# Designing a minibinder against peptide deformylase

The target is a peptide deformylase from Legionellales, an enzyme that removes the formyl group from newly made proteins. The site combines a pocket around its metal-binding helix, neighbouring loops and strands, and its C-terminal stretch.

Target sequence: MSNYDILQIGNPILRKISTPIQTHEFGTEELKKLSDLLFKILIEHKGVGLASPQIGINKRAIVFGMKQHPIHKHLPSIPYTVLFNPSYTPISDTIIENYEGCFSVGELRGKVPRFKSICYRGYDFEGNFVEREVSDLHARVVQHEYDHLEGILFIDKIQNFASLGFKDELLKSGELLQRPKE

Starting minibinder, 68 residues: MTRAERLAVELAREPSPELPRAVARALYERYQELEARGDPEARRQLEEVMRQADELAERYGVAYAWSI

Predicted structure:
Amino acid sequence: MSNYDILQIGNPILRKISTPIQTHEFGTEELKKLSDLLFKILIEHKGVGLASPQIGINKRAIVFGMKQHPIHKHLPSIPYTVLFNPSYTPISDTIIENYEGCFSVGELRGKVPRFKSICYRGYDFEGNFVEREVSDLHARVVQHEYDHLEGILFIDKIQNFASLGFKDELLKSGELLQRPKE
Amino acid sequence: MTRAERLAVELAREPSPELPRAVARALYERYQELEARGDPEARRQLEEVMRQADELAERYGVAYAWSI
């Protein structure tokens, strides 16, 4: 039921540097509405992450999360988080290359190198500090969403373009696994 | 025993770089067959297919098609 469309590659907003949330904006009803909107859109599209420029709002805000699957408990889970003015630092130099996809890039997927483990920081809508050390998919998602705030798309970071392909072809070839339905 | 199950047993016994992809292909083919049927037995069998996919992802690093 959101009125927002997810912007597609080619829209110039996706290439802008997003502006920081100012100190006076924290705790306001306006920032709470942005927080709730990001969360709502993420859930509606069944995504793992979303950055506010993807819905036309040029602010440094990201949302991410993945509910633990009630049956397939081996699947990763990521606490649902809306984060303002995010940043991160790598915990080690270990790089993992794996597939990413993005609602703004259609059905394309490609392998992207990311730090395996990061410490990320930011603020909730009330201005409370958030800091977490995370790895694997959780770390990958945060790095992916952060890049949106810099006008960077995952396709910019693909190292081996032979990995670029449509989701259905990559599923057929065994490069990707079908995510379970909820 | 399904084709995916036979390949997964072989992978556990004698790992190779190509076997995880072969298992994933077999799982996807099975997934499509069961989705096309849609009956209650197919739904039960899909649960096992997805359990095998989880093991493949966890042990061998094959990615799910997440939108992140």

The binder meets this site with its second and third helices and its tail, the loop from residue 62 to 68. Every structure and binding change here is a computational prediction, not an observation.

Each candidate is compared with the parent sequence, meaning the best design so far. Substitutions are always in the binder, and the residues they contact belong to the target.

## Candidate 1

True or false: Ala24→Gly + Asp54→Tyr would outperform the parent sequence in predicted binding. False, the two would roughly tie.

In the second helix, Gly24 only grazes target Gly174, where alanine packs. In the third, Tyr54 gives up the aspartate's hydrogen bond to target His72 and its contact with Leu75, resting against His74 instead. Losses and gains may cancel.

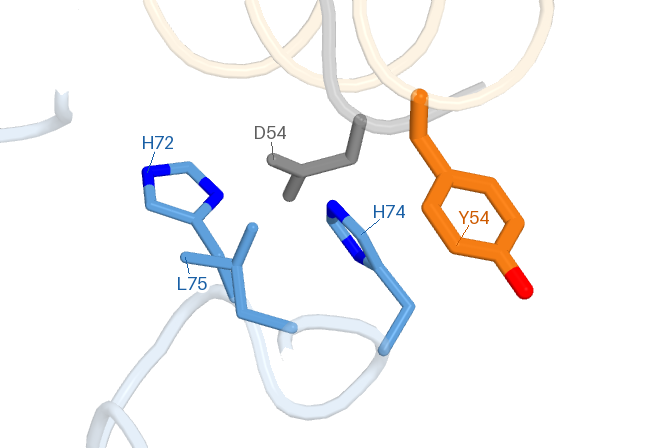
Asp54→Tyr beside target His72, His74 and Leu75, with the old side chain gray, the new one orange and target residues blue. The close-ups each come from a single predicted structure, whose polar contacts are dashed; the text follows the consensus of the predictions, so the two can differ.

## Candidate 2

Does Tyr31→Trp + Trp66→Tyr compromise predicted binding? No, it about matches the parent sequence.

Either ring at helix position 31 lies against target Gln178. In the tail, Tyr66 loses target Leu75 but keeps Val48, Met66, Leu137 and Arg179. Exchanging aromatics appears to preserve most of the fit.

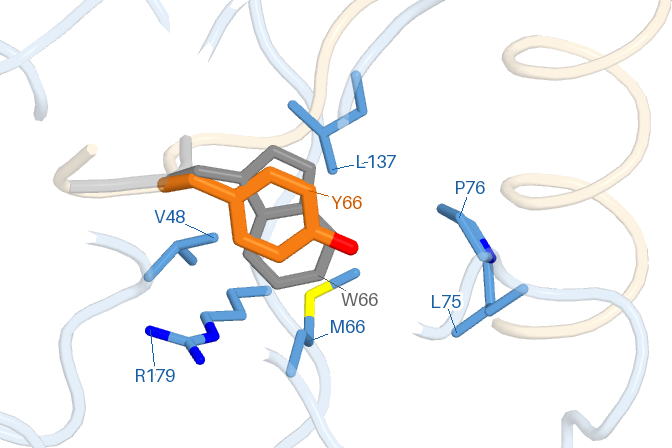
Trp66→Tyr among target Val48, Met66, Leu75, Leu137 and Arg179.

## Candidate 3

Does Trp66→Asn + Ser67→Phe + Ile68→Tyr favour binding or disfavour it? The prediction disfavours it.

Small, polar Asn66 retains only target Val48 from the tryptophan's broad contact patch. Phe67 touches target Arg109 but cannot form serine's hydrogen bond to it. Tyr68 reaches target Leu137 while losing Val48. Any of these losses could contribute.

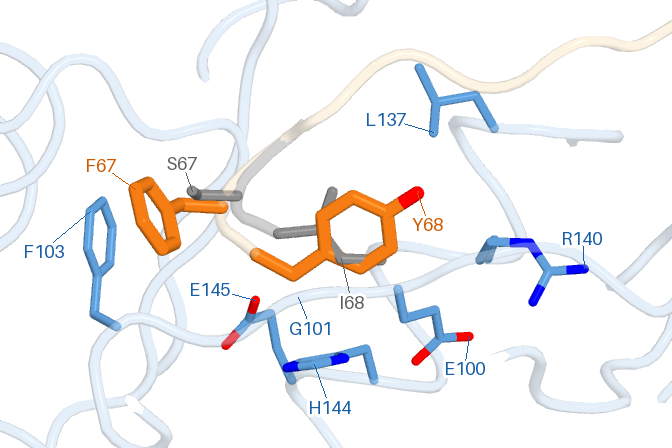
Ile68→Tyr and Ser67→Phe near target Glu100, Phe103, Leu137, Arg140 and His144.

## Candidate 4

Can Ala24→Arg + Met50→Gln + Ala65→Gly be regarded as beneficial? No, it is predicted to be strongly detrimental.

Arg24 adds a hydrogen bond to the backbone of target Gly174, and third-helix Gln50 keeps methionine's contacts with His72 and Pro180. Gly65, however, loses target Lys167 and a backbone hydrogen bond with Leu177, gaining one to Arg109. Flexible glycine may loosen the tail.

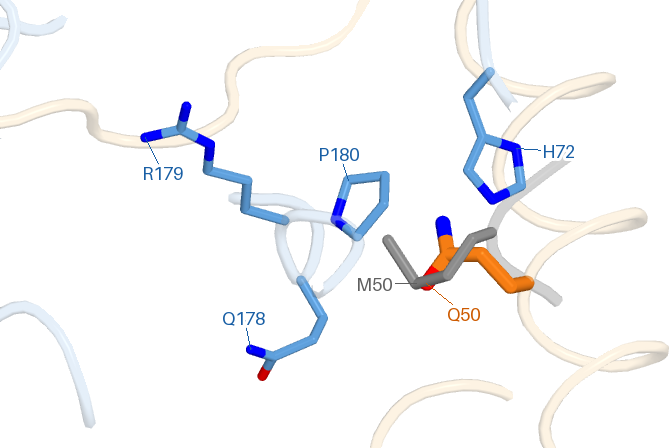
Met50→Gln beside target His72, Gln178, Arg179 and Pro180.

## Candidate 5

True or false: Met50→Gln + Asp54→Tyr + Ala63→Ser would improve predicted binding. True, and this becomes the parent sequence.

Gln50 again sits against target His72 and Pro180. Tyr54 now packs against His74 and Leu75 and hydrogen-bonds to the His74 backbone. In the tail, Ser63 keeps alanine's backbone bond with target Leu177, adding a hydrogen bond to Asn98 and contact with Tyr99. Its small hydroxyl seems well placed, though the gain belongs to the trio.

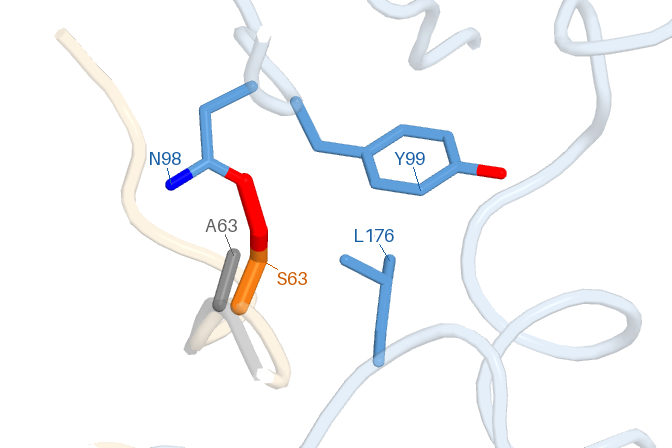
Ala63→Ser beside target Asn98, Tyr99 and Leu176.

## Candidate 6

Does Gln50→Thr + Ser63→Phe + Tyr64→Trp compromise predicted binding? Yes, severely.

The complex cannot be modelled reliably, so the new contacts are unknown. In the parent sequence, Ser63 and Tyr64 both lie along target Leu177, and Tyr64 also touches Leu75. Enlarging both may crowd the tail.

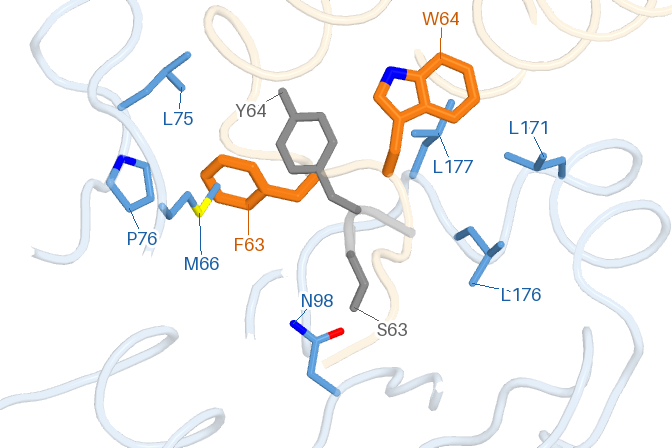
Tyr64→Trp and Ser63→Phe with target Leu75, Asn98, Leu176 and Leu177.

## Candidate 7

Does Gln50→Leu + Ile68→Asn favour binding or disfavour it? It is predicted to disfavour it strongly.

Leu50 preserves contact with target His72 and Pro180. Asn68 hydrogen-bonds to target Glu145 but leaves Val48, Glu100, Arg140 and Val141, and its backbone bond shifts from Gly101 to Phe103. A polar amide probably replaces isoleucine's hydrophobic packing poorly.

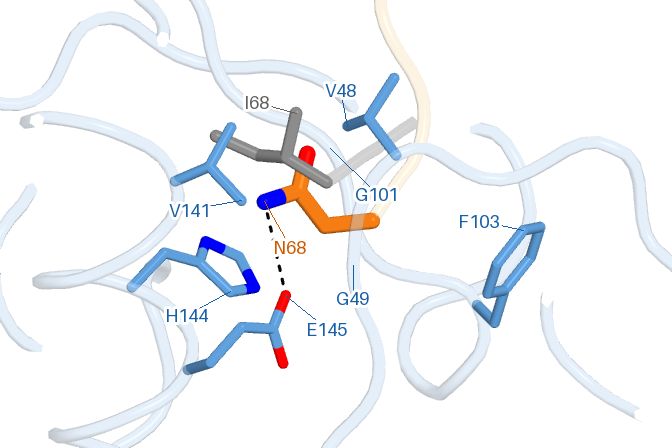
Ile68→Asn among target Val48, Gly101, Phe103, Val141, His144 and Glu145.

## Candidate 8

Can Ser63→Gly + Trp66→Tyr + Ser67→Ala be regarded as beneficial? No, the prediction finds it detrimental.

Tyr66 keeps the tryptophan's current partners. Gly63 loses target Asn98 and Tyr99, and Ala67 loses the hydrogen bond to Arg109. With backbone bonds intact, the missing serine hydroxyls are the likelier cause.

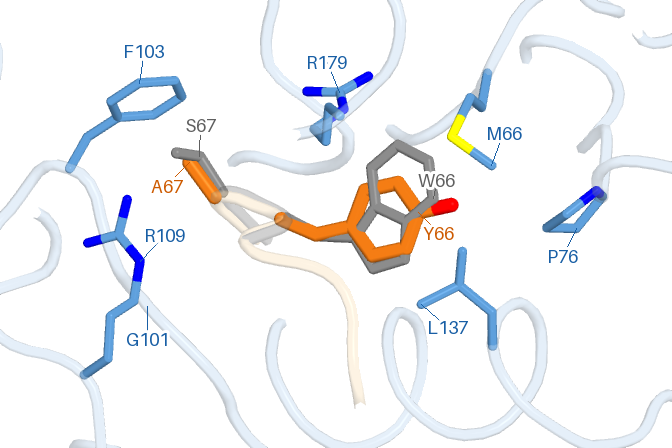
Trp66→Tyr and Ser67→Ala near target Met66, Phe103, Arg109, Leu137 and Arg179.

## Candidate 9

True or false: Val62→Gly + Ser67→Ala would outperform the parent sequence. False, its predicted binding is far weaker.

At the start of the tail, Gly62 loses valine's packing against target Leu177 and merely brushes Asn98. Ala67 lacks both the Arg109 hydrogen bond and the backbone bond with target Val48. The tail seems to loosen at both ends.

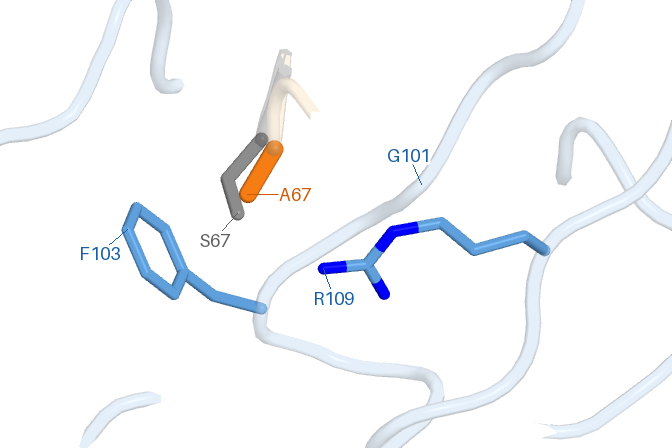
Ser67→Ala beside target Gly101, Phe103 and Arg109.

## Candidate 10

Does Arg21→Asn + Trp66→Tyr compromise predicted binding? No, it is an improvement and becomes the parent sequence.

In the second helix, Asn21 trades arginine's salt bridge with target Glu175 for a hydrogen bond to the Gly174 backbone. Tyr66 keeps target Met66, Leu137 and Arg179 and regains Val48. Earlier candidates with Tyr66 bring no gain, which hints at a role for Asn21 without isolating it.

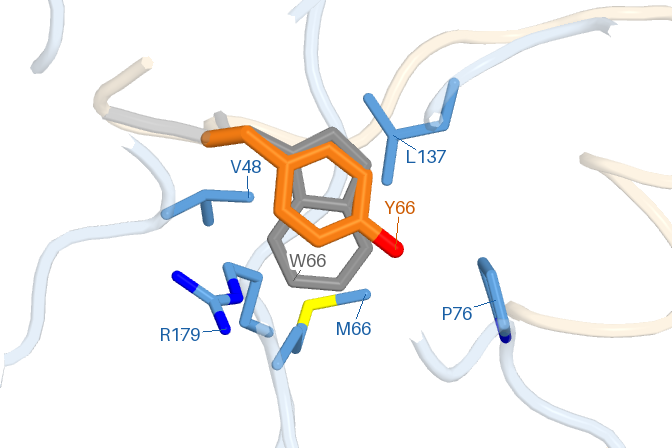
Trp66→Tyr among target Val48, Met66, Pro76, Leu137 and Arg179.

## Candidate 11

Does Asn21→Arg + Gln32→Glu favour binding or disfavour it? The model disfavours it.

Arg21 restores the salt bridge with target Glu175 but loses the Gly174 hydrogen bond. Position 32, also in the second helix, has no lasting target contact either way, while binder Tyr28 slips from target Gln178. Either substitution could be responsible.

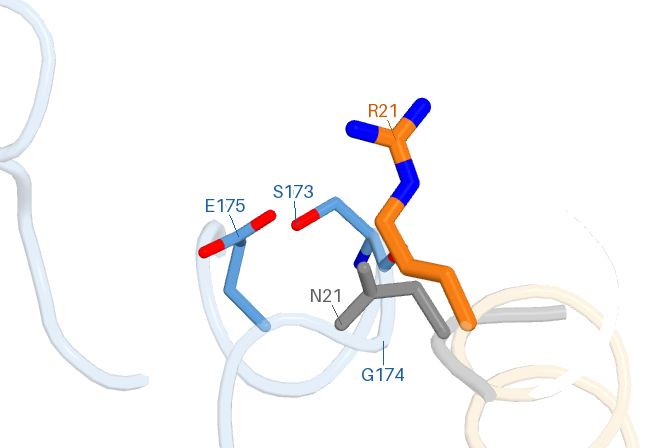
Asn21→Arg beside target Ser173, Gly174 and Glu175.

## Candidate 12

Can Gln32→Glu + Arg51→Glu be regarded as beneficial? No, it is predicted to be highly detrimental.

Neither position steadily touches the target, before or after, so direct contacts do not explain this. Elsewhere, binder Tyr28 and Gln50 lose target Gln178, and Tyr54 loses Leu75. Added negative charge may shift the helices.

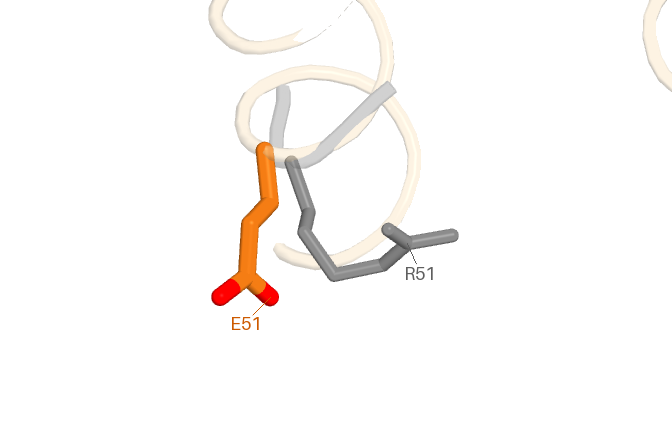
Arg51→Glu, with the old binder laid onto the new pose and no target residue close enough to draw.

## Candidate 13

True or false: Asn21→Thr + Tyr54→Phe + Ser67→Thr would beat the parent sequence in predicted binding. False, they would come out about level.

Thr21 touches target Gly174 without the hydrogen bond, and Phe54 keeps His74 and Leu75. Thr67 preserves serine's hydrogen bonds and adds contact with target Cys102. A ring at 54 and a small hydroxyl-bearing residue at 67 appear sufficient.

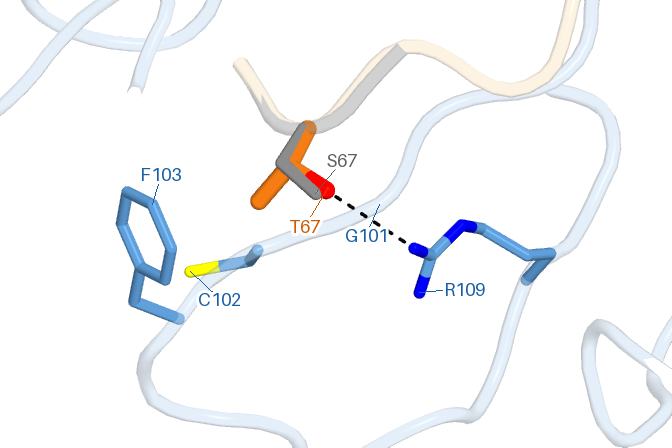
Ser67→Thr beside target Gly101, Cys102, Phe103 and Arg109.

## Candidate 14

Does Asn21→Arg + Arg51→Glu compromise predicted binding? Yes, it does.

Arg21 again swaps the bond to target Gly174 for the Glu175 salt bridge. In the third helix, Glu51 now hydrogen-bonds to target His72 and His74, but binder Tyr28 and Gln50 lose Gln178. The new polar contacts apparently fail to compensate.

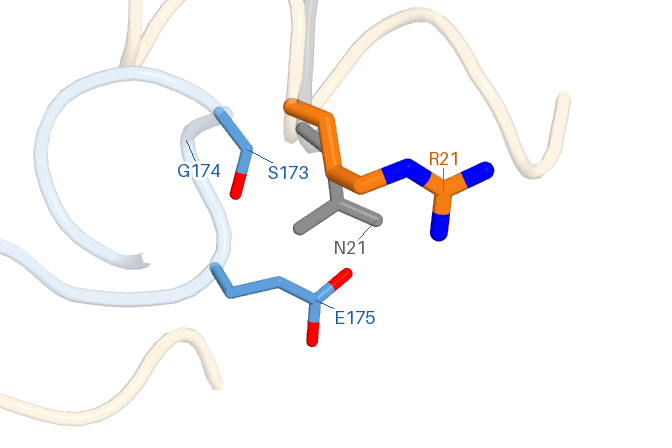
Asn21→Arg near target Ser173, Gly174 and Glu175.

## Candidate 15

Does Arg25→Tyr + Tyr54→His + Ile68→Val favour binding or disfavour it? The prediction disfavours it heavily.

Second-helix Tyr25 keeps target Lys172 but loses Ser173, and the more polar His54 loses Leu75. Val68, one carbon shorter than isoleucine, holds target Val141 and His144 but no longer reaches Val48, Glu100 or Arg140. Packing thins in three places, and the costs may add up.

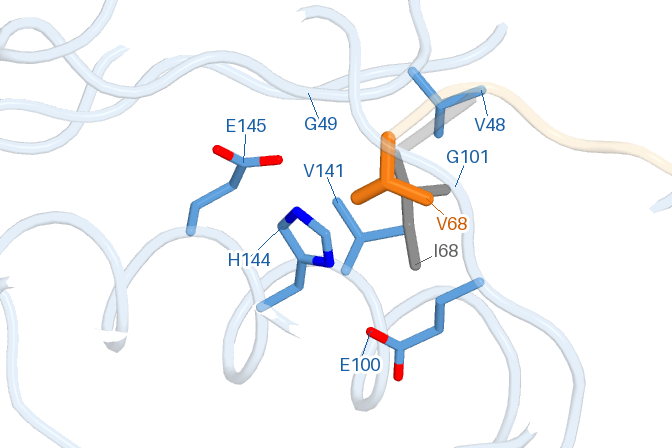
Ile68→Val among target Val48, Glu100, Gly101, Val141 and His144.

## Candidate 16

Can Glu35→Leu + Val62→Phe + Tyr66→Glu be regarded as beneficial? No, predicted binding suffers greatly.

No trustworthy pose emerges, so only the old contacts offer clues. Leucine cannot keep second-helix Glu35's salt bridge with target Lys181, and Phe62 may crowd Leu177. Glu66 would bring charge to the largely hydrophobic patch of target Val48, Met66 and Leu137.

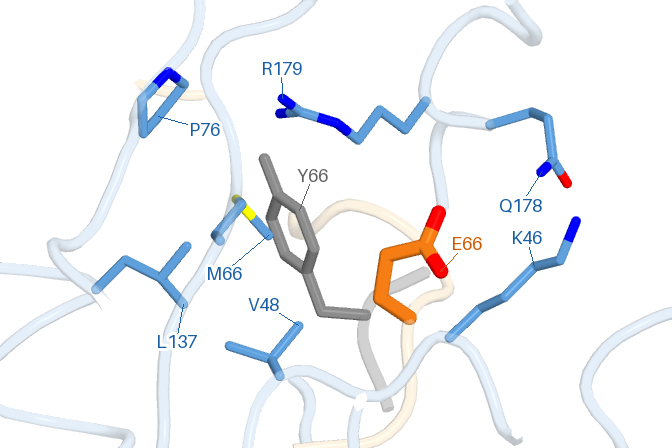
Tyr66→Glu with target Val48, Met66, Leu137 and Arg179.

## Candidate 17

True or false: Leu56→Ile + Ile68→Glu would outperform the parent sequence. False, it is predicted to underperform.

Third-helix position 56 loses only a faint contact with target Leu177. Glu68 leaves isoleucine's hydrophobic partners and hydrogen-bonds to target Gln54, His144 and His148, but lies near the like-charged Glu145. Binder Ser67 also loses its bond to target Arg109. Repulsion and lost packing may outweigh the new bonds.

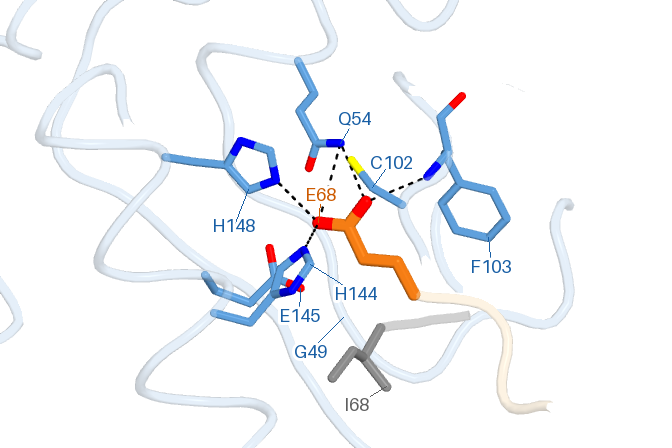
Ile68→Glu among target Gln54, Phe103, His144, Glu145 and His148.

## Candidate 18

Does Asn21→Lys + Tyr66→Leu + Ser67→Trp compromise predicted binding? Yes, it falls below the parent sequence.

Lys21, like arginine, pairs with target Glu175 and forgoes the Gly174 hydrogen bond. Leu66 loses target Val48 and Met66. Trp67 spreads onto Cys102, Gly106 and Glu107 but makes no hydrogen bond to Arg109. Extra bulk at 67 seemingly does not repay these losses.

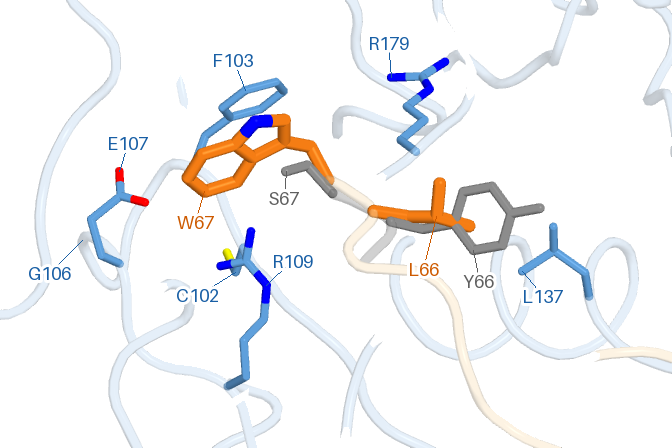
Ser67→Trp and Tyr66→Leu near target Cys102, Phe103, Arg109, Leu137 and Arg179.

## What this target wants

The best design overall is candidate 10, carrying Arg21→Asn + Met50→Gln + Asp54→Tyr + Ala63→Ser + Trp66→Tyr. It is predicted to bind better than the starting design, with a confidently modelled interface.

Final sequence: MTRAERLAVELAREPSPELPNAVARALYERYQELEARGDPEARRQLEEVQRQAYELAERYGVSYAYSI

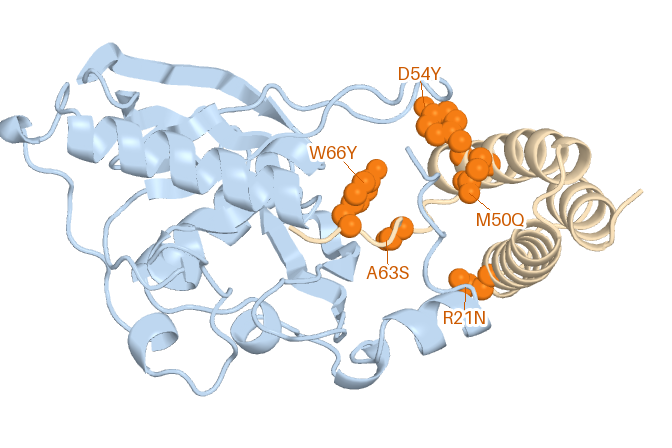
The final complex, with the target pale blue, the binder pale orange and side chains that differ from the start as orange spheres.

Substitutions always come in groups here, so single-position preferences are inferences. The tail appears to carry the interface, making backbone hydrogen bonds with target Leu177, Val48 and Gly101. The predictions favour valine at binder position 62, serine at 63 for target Asn98, and retaining Tyr64 and Ala65. They favour an aromatic at 66, serine or threonine at 67 for target Arg109, and isoleucine at 68 against target Val48 and Val141.

On the binder's helices, they favour neutral asparagine or threonine at 21, glutamine at 50, and tyrosine or phenylalanine at 54 against target His74 and Leu75. Tyr28, Tyr31 and Glu35 remain along the target's C-terminal stretch.

The predictions argue against glycine in the tail, large rings at 62, 63 or 67, non-aromatic residues at 66, replacing Ile68, and glutamate at 32 or 51. An added hydrogen bond or salt bridge does not by itself signal better predicted binding.